# Substitutions in a minibinder against an RNA polymerase alpha C-terminal domain protein

The target was an RNA polymerase alpha subunit C-terminal domain-containing protein from Flavobacteriales.

Target sequence: MINLVIMAKCLSSICAVNHVSKEDFLYGILAMPARRSLEKEKIDSLEKLCDYSEDEIRQFHGFGKNTMEKLKNHMKEHQVSFKNIH

Starting binder sequence: SEEERERRLRMLLELARIALRTNASAEESDAVVDAAVLFLERYPELSDREDRLVDLMNRIVENGPVSLDYYEYWQSYRREYLRRRREQQ

This is the structural model for those sequences.
């Protein structure tokens, strides 16, 4: 039987430029595409996120409205904020 | 590299067709969306065959139960694809 998930994940692994292969920054908070985008930009801590504005993060692949809400809630819990312009 | 691209594209088109034909689950649809975006990012050449893949993916995302995270992921890629296509005409 063809397992669609297994086949698609195999293609993803082969095509990916960078891998998010283990528990890493924001695992359990953000989905894999968003975490992959952060890893691509070498953002691996909340401290580094503070160097970016919200608008800059929104330009990353995988950072739509829902994902940004999750990130902002997490940052609020850890008392950090984007480099900012309201 | 061209031979690999062709093989991977054929496989991806088949997975997309299966997803549409079988009313794939959210997990299945998310996985196909992920593979499609990664493929298109890895091989940025725009041709009629890639347009076909994008059309199938639009149908999967519009008709299926993709998660909100993967819906957003596809839509961000689709905006970039449309921009690039306009620049080519």
């Amino acid at each position: 039987m063809i397992n669609l998930v297994i086949m698609a994940k195999c293609l993803s692994s082969i095509c990916a430029v960078n891998h998010v292969s283990k528990e890493d920054f924001l695992y359990g908070i953000l989905a894999m595409p968003a975490r992959r985008s952060l890893e691509k930009e070498k953002i691996d801590s909340l401290e580094k996120l503070c160097d970016y504005s919200e608008d800059e993060i929104r330009q990353f692949h995988g950072f739509g409205k829902n994902t940004m809400e999750k990130l902002k809630n997490h940052m609020k819990e850890h008392q950090v904020s984007f480099k900012n312009i309201h | 590299s061209e031979e690999e691209r062709e093989r991977r594209l054929r496989m991806l088109l088949e997975l997309a067709r299966i997803a549409l034909r079988t009313n794939a689950s959210a997990e299945e649809s998310d996985a196909v969306v992920d593979a499609a975006v990664l493929f298109l990012e890895r091989y940025p050449e725009l041709s009629d065959r890639e347009d076909r893949l994008v059309d199938l993916m639009n149908r999967i995302v519009e008709n299926g139960p993709v998660s909100l995270d993967y819906y957003e992921y596809w839509q961000s890629y689709r905006r970039e694809y449309l921009r690039r296509r306009r620049e080519q005409q």

All structures and binding outcomes here were predicted by computer, and none was measured in an assay.

## Trial 1: L15->V/D69->P

Binder L15, in helix 1, lay against target L4, M7 and A8. Binder D69, in helix 4, touched target A31, hydrogen-bonded to N66 and formed a salt bridge with K70. With valine and proline in their places, predicted binding was far weaker, and the starting design remained the incumbent.

The variant could not be placed reliably on the target. Proline removed a charge and may have strained the helix, but its effect was not separated from the valine's.

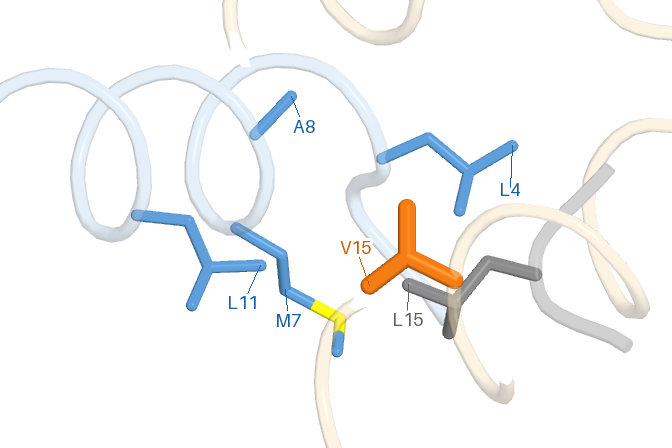
L15->V beside target L4, M7, A8 and L11, with the old side chain gray, the new one orange and target residues blue. Dashes in these pictures mark polar contacts in a single prediction; the text counts only contacts that most of the models share.

## Trial 2: V32->S/A35->N

Both substitutions fell in binder helix 2, where V32 grazed target A8, and A35 rested on that same alanine while its backbone hydrogen-bonded to target S12. The pair underperformed badly in silico.

No dependable binding geometry emerged. Polar groups may have been costly to bury so near the target helix.

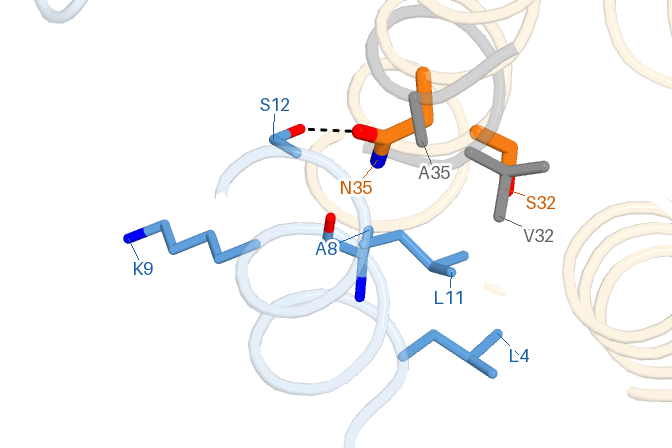
V32->S/A35->N with target L4, A8, K9, L11 and S12.

## Trial 3: D34->Y/E72->Q

This trial removed two binder carboxylates. D34, in helix 2, hydrogen-bonded to target S12 and paired with R36. E72, in helix 4, lay against target G64 and N66 and hydrogen-bonded to the backbone from G64 through T67, as well as to the T67 side chain. The variant was inferior by the score.

Its placement was uncertain. Tyrosine could not preserve the salt bridge, and glutamine probably suited the backbone amides less well, so either could have contributed.

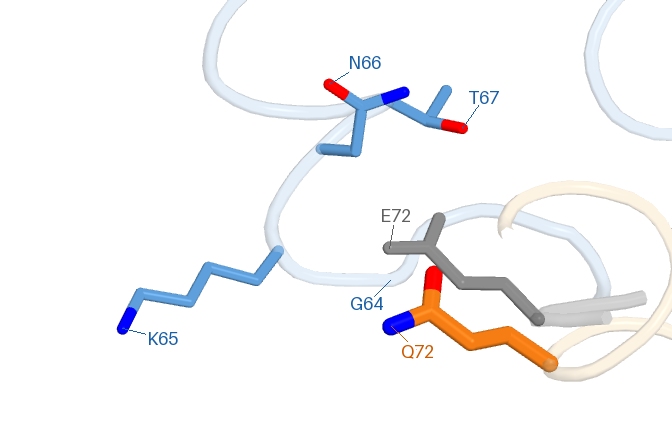
E72->Q next to target G64, K65, N66 and T67.

## Trial 4: A35->N

Binder A35, which sat against target A8 and S12, was now changed to asparagine alone. The substitution was predicted to destabilize the complex.

N35 still touched target A8 and hydrogen-bonded to its backbone and to S12. In helix 1, however, binder R8 traded target I14 for C15, binder M11 lost target M7, and binder L15 lost target L4. The larger side chain probably disturbed the neighboring packing by more than its hydrogen bonds repaid. The steeper loss in trial 2 suggested that V32->S had added a cost there.

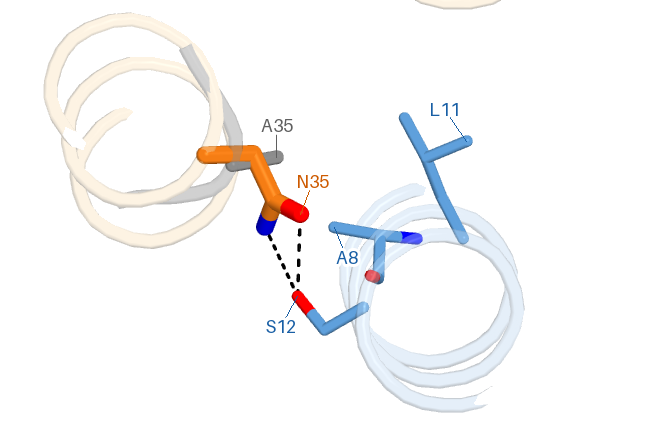
A35->N alongside target A8, L11 and S12.

## Trial 5: R8->I

In helix 1, binder R8 leaned on target L11 and I14. Replacing it with isoleucine was predicted to be neutral, and the incumbent stayed.

I8 touched target C15 instead, and binder M11 lost its contact with target M7. The arginine had apparently served mainly as packing surface, which a hydrophobic side chain could also supply.

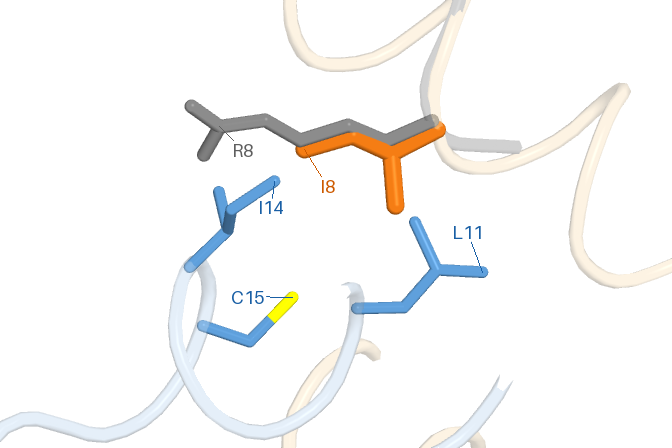
R8->I with target L11, I14 and C15.

## Trial 6: R52->E

This substitution reversed the charge of binder R52, a helix 3 residue with no persistent target contact. Predicted binding was essentially unchanged, and the arginine was kept.

The glutamate also stayed clear of the target, which probably explained the indifference.

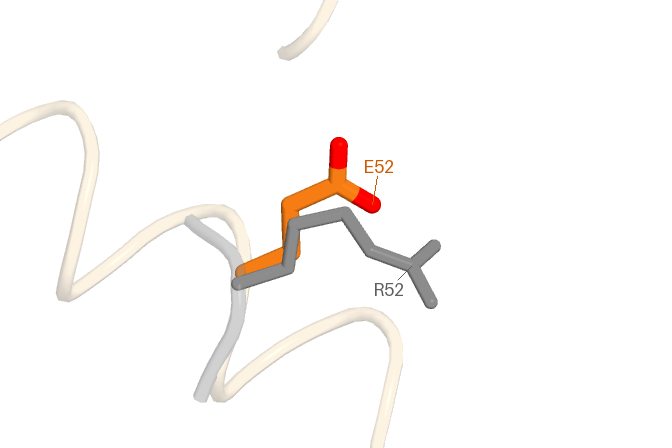
R52->E, with no target residue near enough to draw.

## Trial 7: E50->P

Proline replaced binder E50, which also lay in helix 3 and off the interface. The variant performed on a par with the incumbent in silico and was not adopted.

P50 did not engage the target either. Elsewhere, the hydrogen bond from binder D34 to target S12 disappeared, hinting that this bond alone was dispensable.

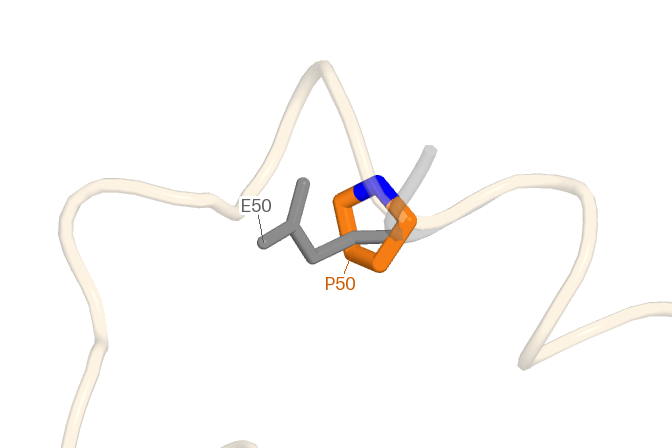
E50->P, with no target residue within drawing range.

## Trial 8: D34->F/R42->G

Along binder helix 2, phenylalanine replaced D34, the partner of target S12 and R36, and glycine replaced R42, which touched target C15. Together they were predicted to be deleterious.

The modelled arrangement was too uncertain to give contacts. Losing the salt bridge was one plausible cause, and loosening the helix with glycine was another.

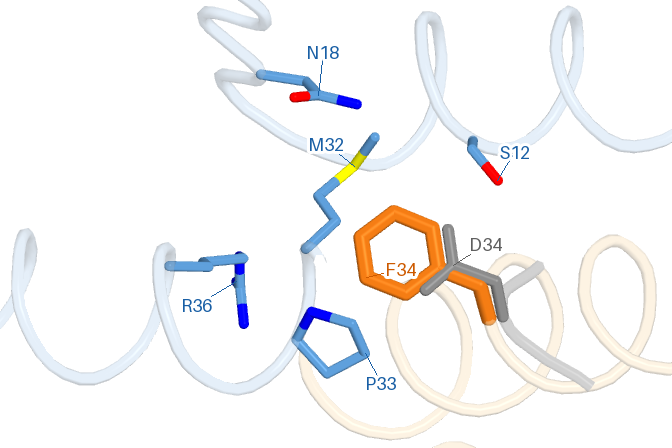
D34->F among target S12, N18, M32, P33 and R36.

## Trial 9: A24->L/E72->L

Binder A24, in a loop, only brushed target L4, whereas binder E72 held the target backbone from G64 to T67. When both became leucine, predicted binding was much weaker.

The binder had no well-defined position. A leucine side chain could accept none of the glutamate's hydrogen bonds, a likely penalty, although added bulk at position 24 may also have mattered.

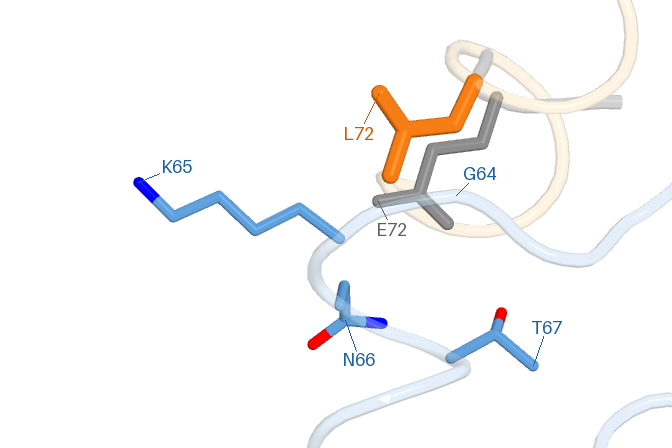
E72->L laid onto the earlier design's pose, with target G64, K65, N66 and T67.

## Trial 10: S29->A

Binder S29 belonged to helix 2 but made no lasting contact with the target. Alanine there was equivalent by the score, so the starting design continued as the incumbent.

A29 found no target partner, and the serine hydroxyl seemed to have contributed little.

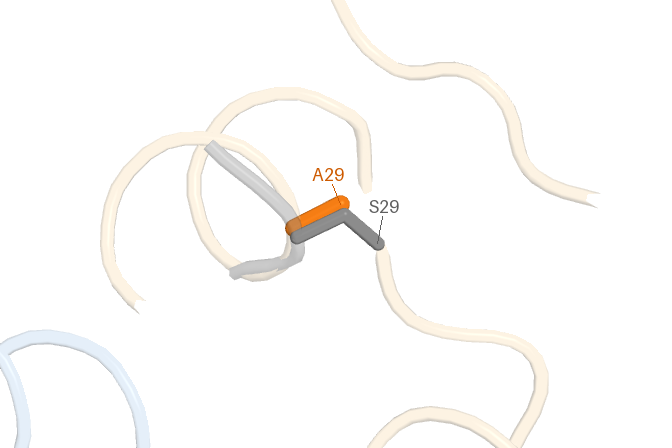
S29->A, with no target residue close enough to appear.

## Trial 11: L15->S

Serine shortened binder L15, the helix 1 residue lying against target L4, M7 and A8. The substitution was predicted to leave the stability of the complex about the same and was not retained.

S15 only skimmed target L4 and M7, so a position that looked well packed apparently did not need its bulk. This pointed toward D69->P as the larger problem in trial 1, without proving it, since valine and serine behave differently in a helix.

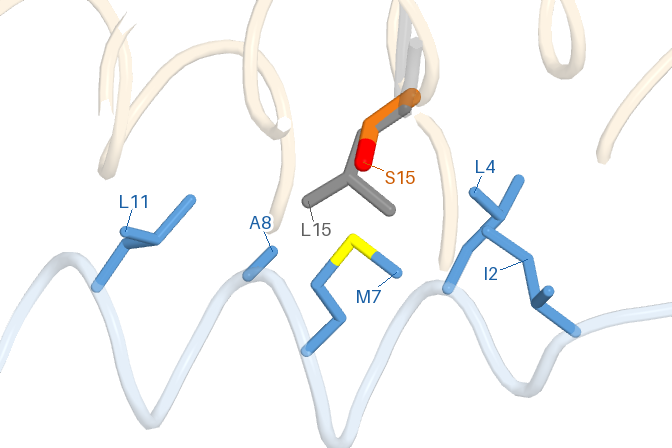
L15->S facing target I2, L4, M7, A8 and L11.

## Trial 12: N23->D/Y77->F

Neither binder N23, in a loop, nor Y77, in helix 4, touched the target consistently. The variant carrying aspartate and phenylalanine outperformed the starting design in silico and became the incumbent.

Both new residues remained off the interface, while binder E72 gained packing against target K65. A small adjustment of helix 4 was conceivable, but the contacts did not establish a cause or show which substitution mattered.

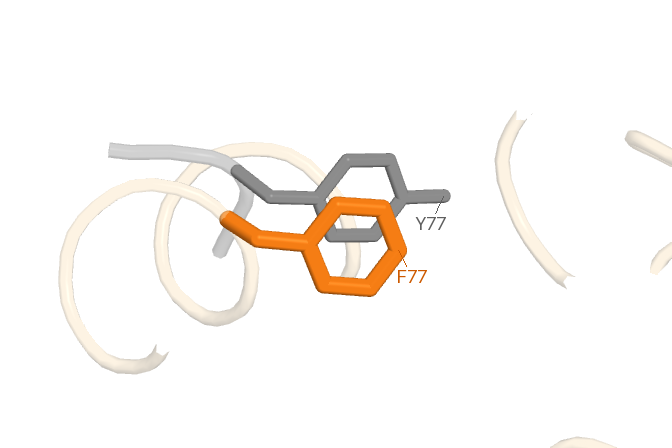
Y77->F, with no target residue near enough to show.

## Trial 13: V33->I/L68->E

Binder V33, in helix 2, had no regular target partner, and L68, in helix 4, rested on target N66. Changing them to isoleucine and glutamate was predicted to destabilize the complex severely.

I33 stayed out of contact and E68 still touched target N66, but binder E72 lost its packing on target K65. These modest differences hardly explained so large a drop. Another carboxylate near binder D69 and E72 may have been unfavorable, or isoleucine may have crowded the binder's own fold.

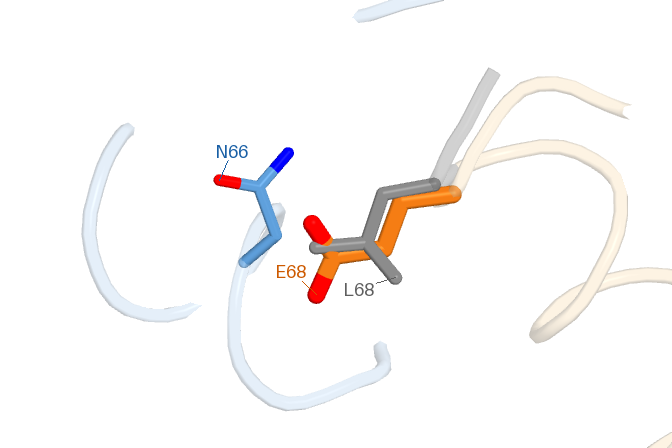
L68->E beside target N66.

## Trial 14: L12->Y/D34->E

Tyrosine replaced binder L12, which met target L11 from helix 1, and glutamate replaced binder D34, which engaged target S12 and R36. The result was far inferior by the score.

No trustworthy complex was obtained, even with the charge at position 34 preserved. The longer acid may have fitted poorly, or the tyrosine may have been too large beside target L11.

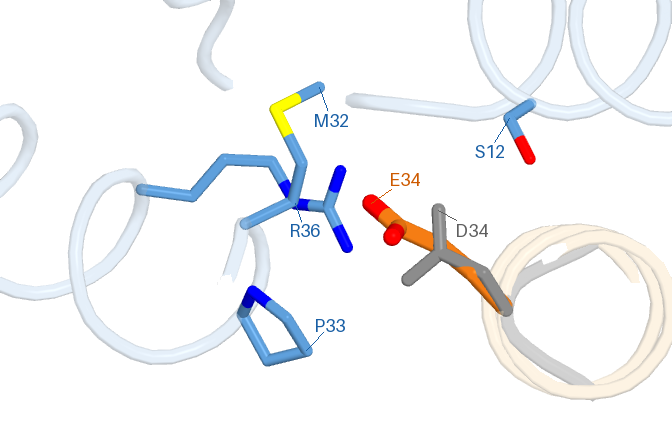
D34->E laid onto the earlier design's pose, with target S12, M32, P33 and R36.

## Trial 15: N58->E

Binder N58, in helix 3 and without a stable target contact, became glutamate. The substitution was predicted to be neutral and was not carried forward.

E58 likewise formed no contact, consistent with the tolerance seen at the other helix 3 positions.

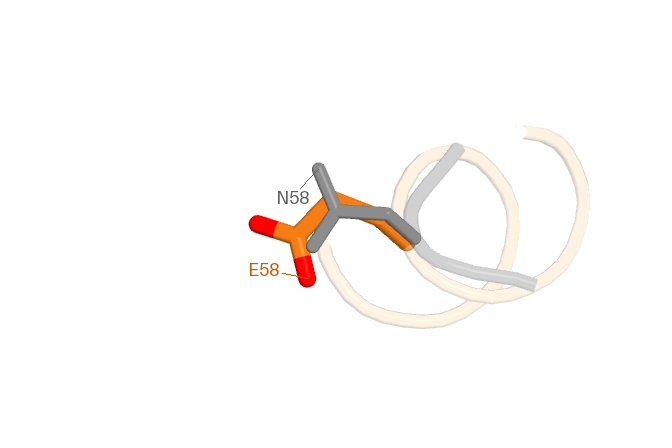
N58->E, with no target residue close enough to include.

## Trial 16: E80->R

In helix 4, arginine reversed the charge of binder E80, which had no sustained contact with the target. Predicted binding was far stronger, and this variant, still carrying N23->D/Y77->F, became the incumbent.

R80 packed against H61 in a target loop. As the only substitution, it could be credited with the gain. Arginine's length and flat guanidinium group suit packing on a histidine ring and probably extended the interface, though the altered charge may also have helped.

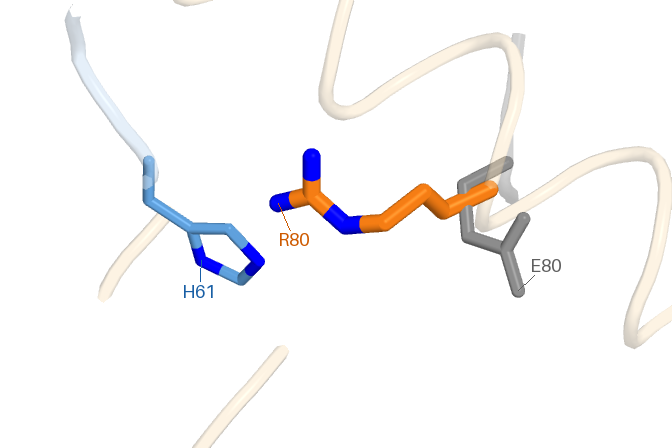
E80->R with target H61.

## Trial 17: I18->L/E72->D

In the incumbent, I18 of helix 1 touched target I2 and L4. Binder E72 lay against target G64, K65 and N66 and hydrogen-bonded to the backbone of the latter two. Leucine and aspartate together were predicted to be strongly deleterious.

L18 kept the same partners. D72 retained the backbone hydrogen bonds and the G64 contact but no longer packed against target K65 or N66. The shorter acid was therefore the likelier cause, although it was not tested alone.

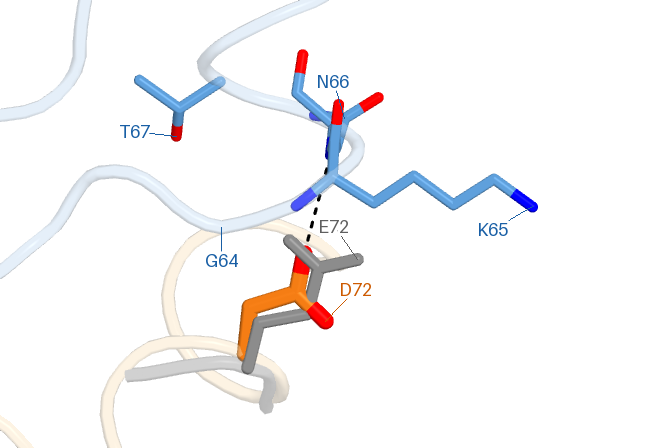
E72->D against target G64, K65, N66 and T67.

## The final design: N23->D/Y77->F/E80->R

The best design was the incumbent from trial 16. It far outperformed the starting design in silico, and its interface was predicted with confidence.

Final binder sequence: SEEERERRLRMLLELARIALRTDASAEESDAVVDAAVLFLERYPELSDREDRLVDLMNRIVENGPVSLDYYEYWQSFRRRYLRRRREQQ

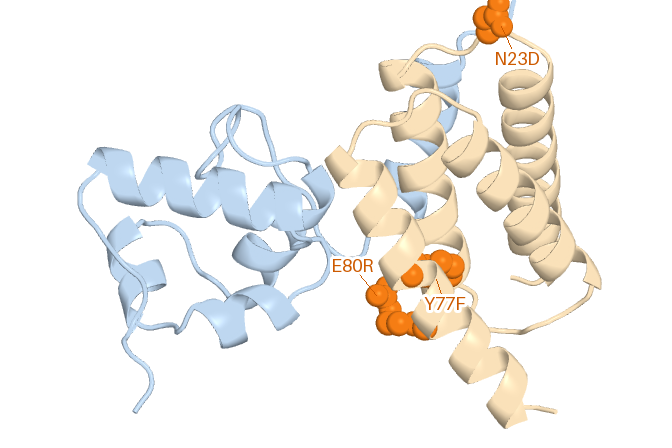
The whole final complex, with the target pale blue, the binder pale orange and the side chains of N23->D/Y77->F/E80->R as orange spheres.

## What the predictions favored

The predictions favored largely nonpolar packing along the target stretch from I2 to A16. Binder R8, M11, L12, L15 and I18 supplied it from helix 1, and E27, E28, A35, L38 and F39 from helix 2. Position 35 appeared to need a small side chain, since asparagine underperformed despite its hydrogen bonds. Position 8 tolerated isoleucine, and position 15 tolerated serine.

They also favored keeping the binder's acids at D34, opposite target R36, at D69, opposite target K70, and at E72, against the target backbone at K65 and N66. Every variant that altered one of these underperformed, even with the charge conserved, although each carried a second substitution. Nearby, binder L68 covered target N66, and the rings of binder Y70 and Y73 covered target P33.

The clearest single preference was for arginine at binder position 80, reaching target H61. D23 and F77 were favored as a pair, while the helix 3 substitutions made little difference. On the less certain evidence of paired substitutions, the predictions argued against proline or glycine in the contacting helices, extra bulk at position 12, another acid at position 68, and any change in the length or charge of the side chains at 34, 69 and 72.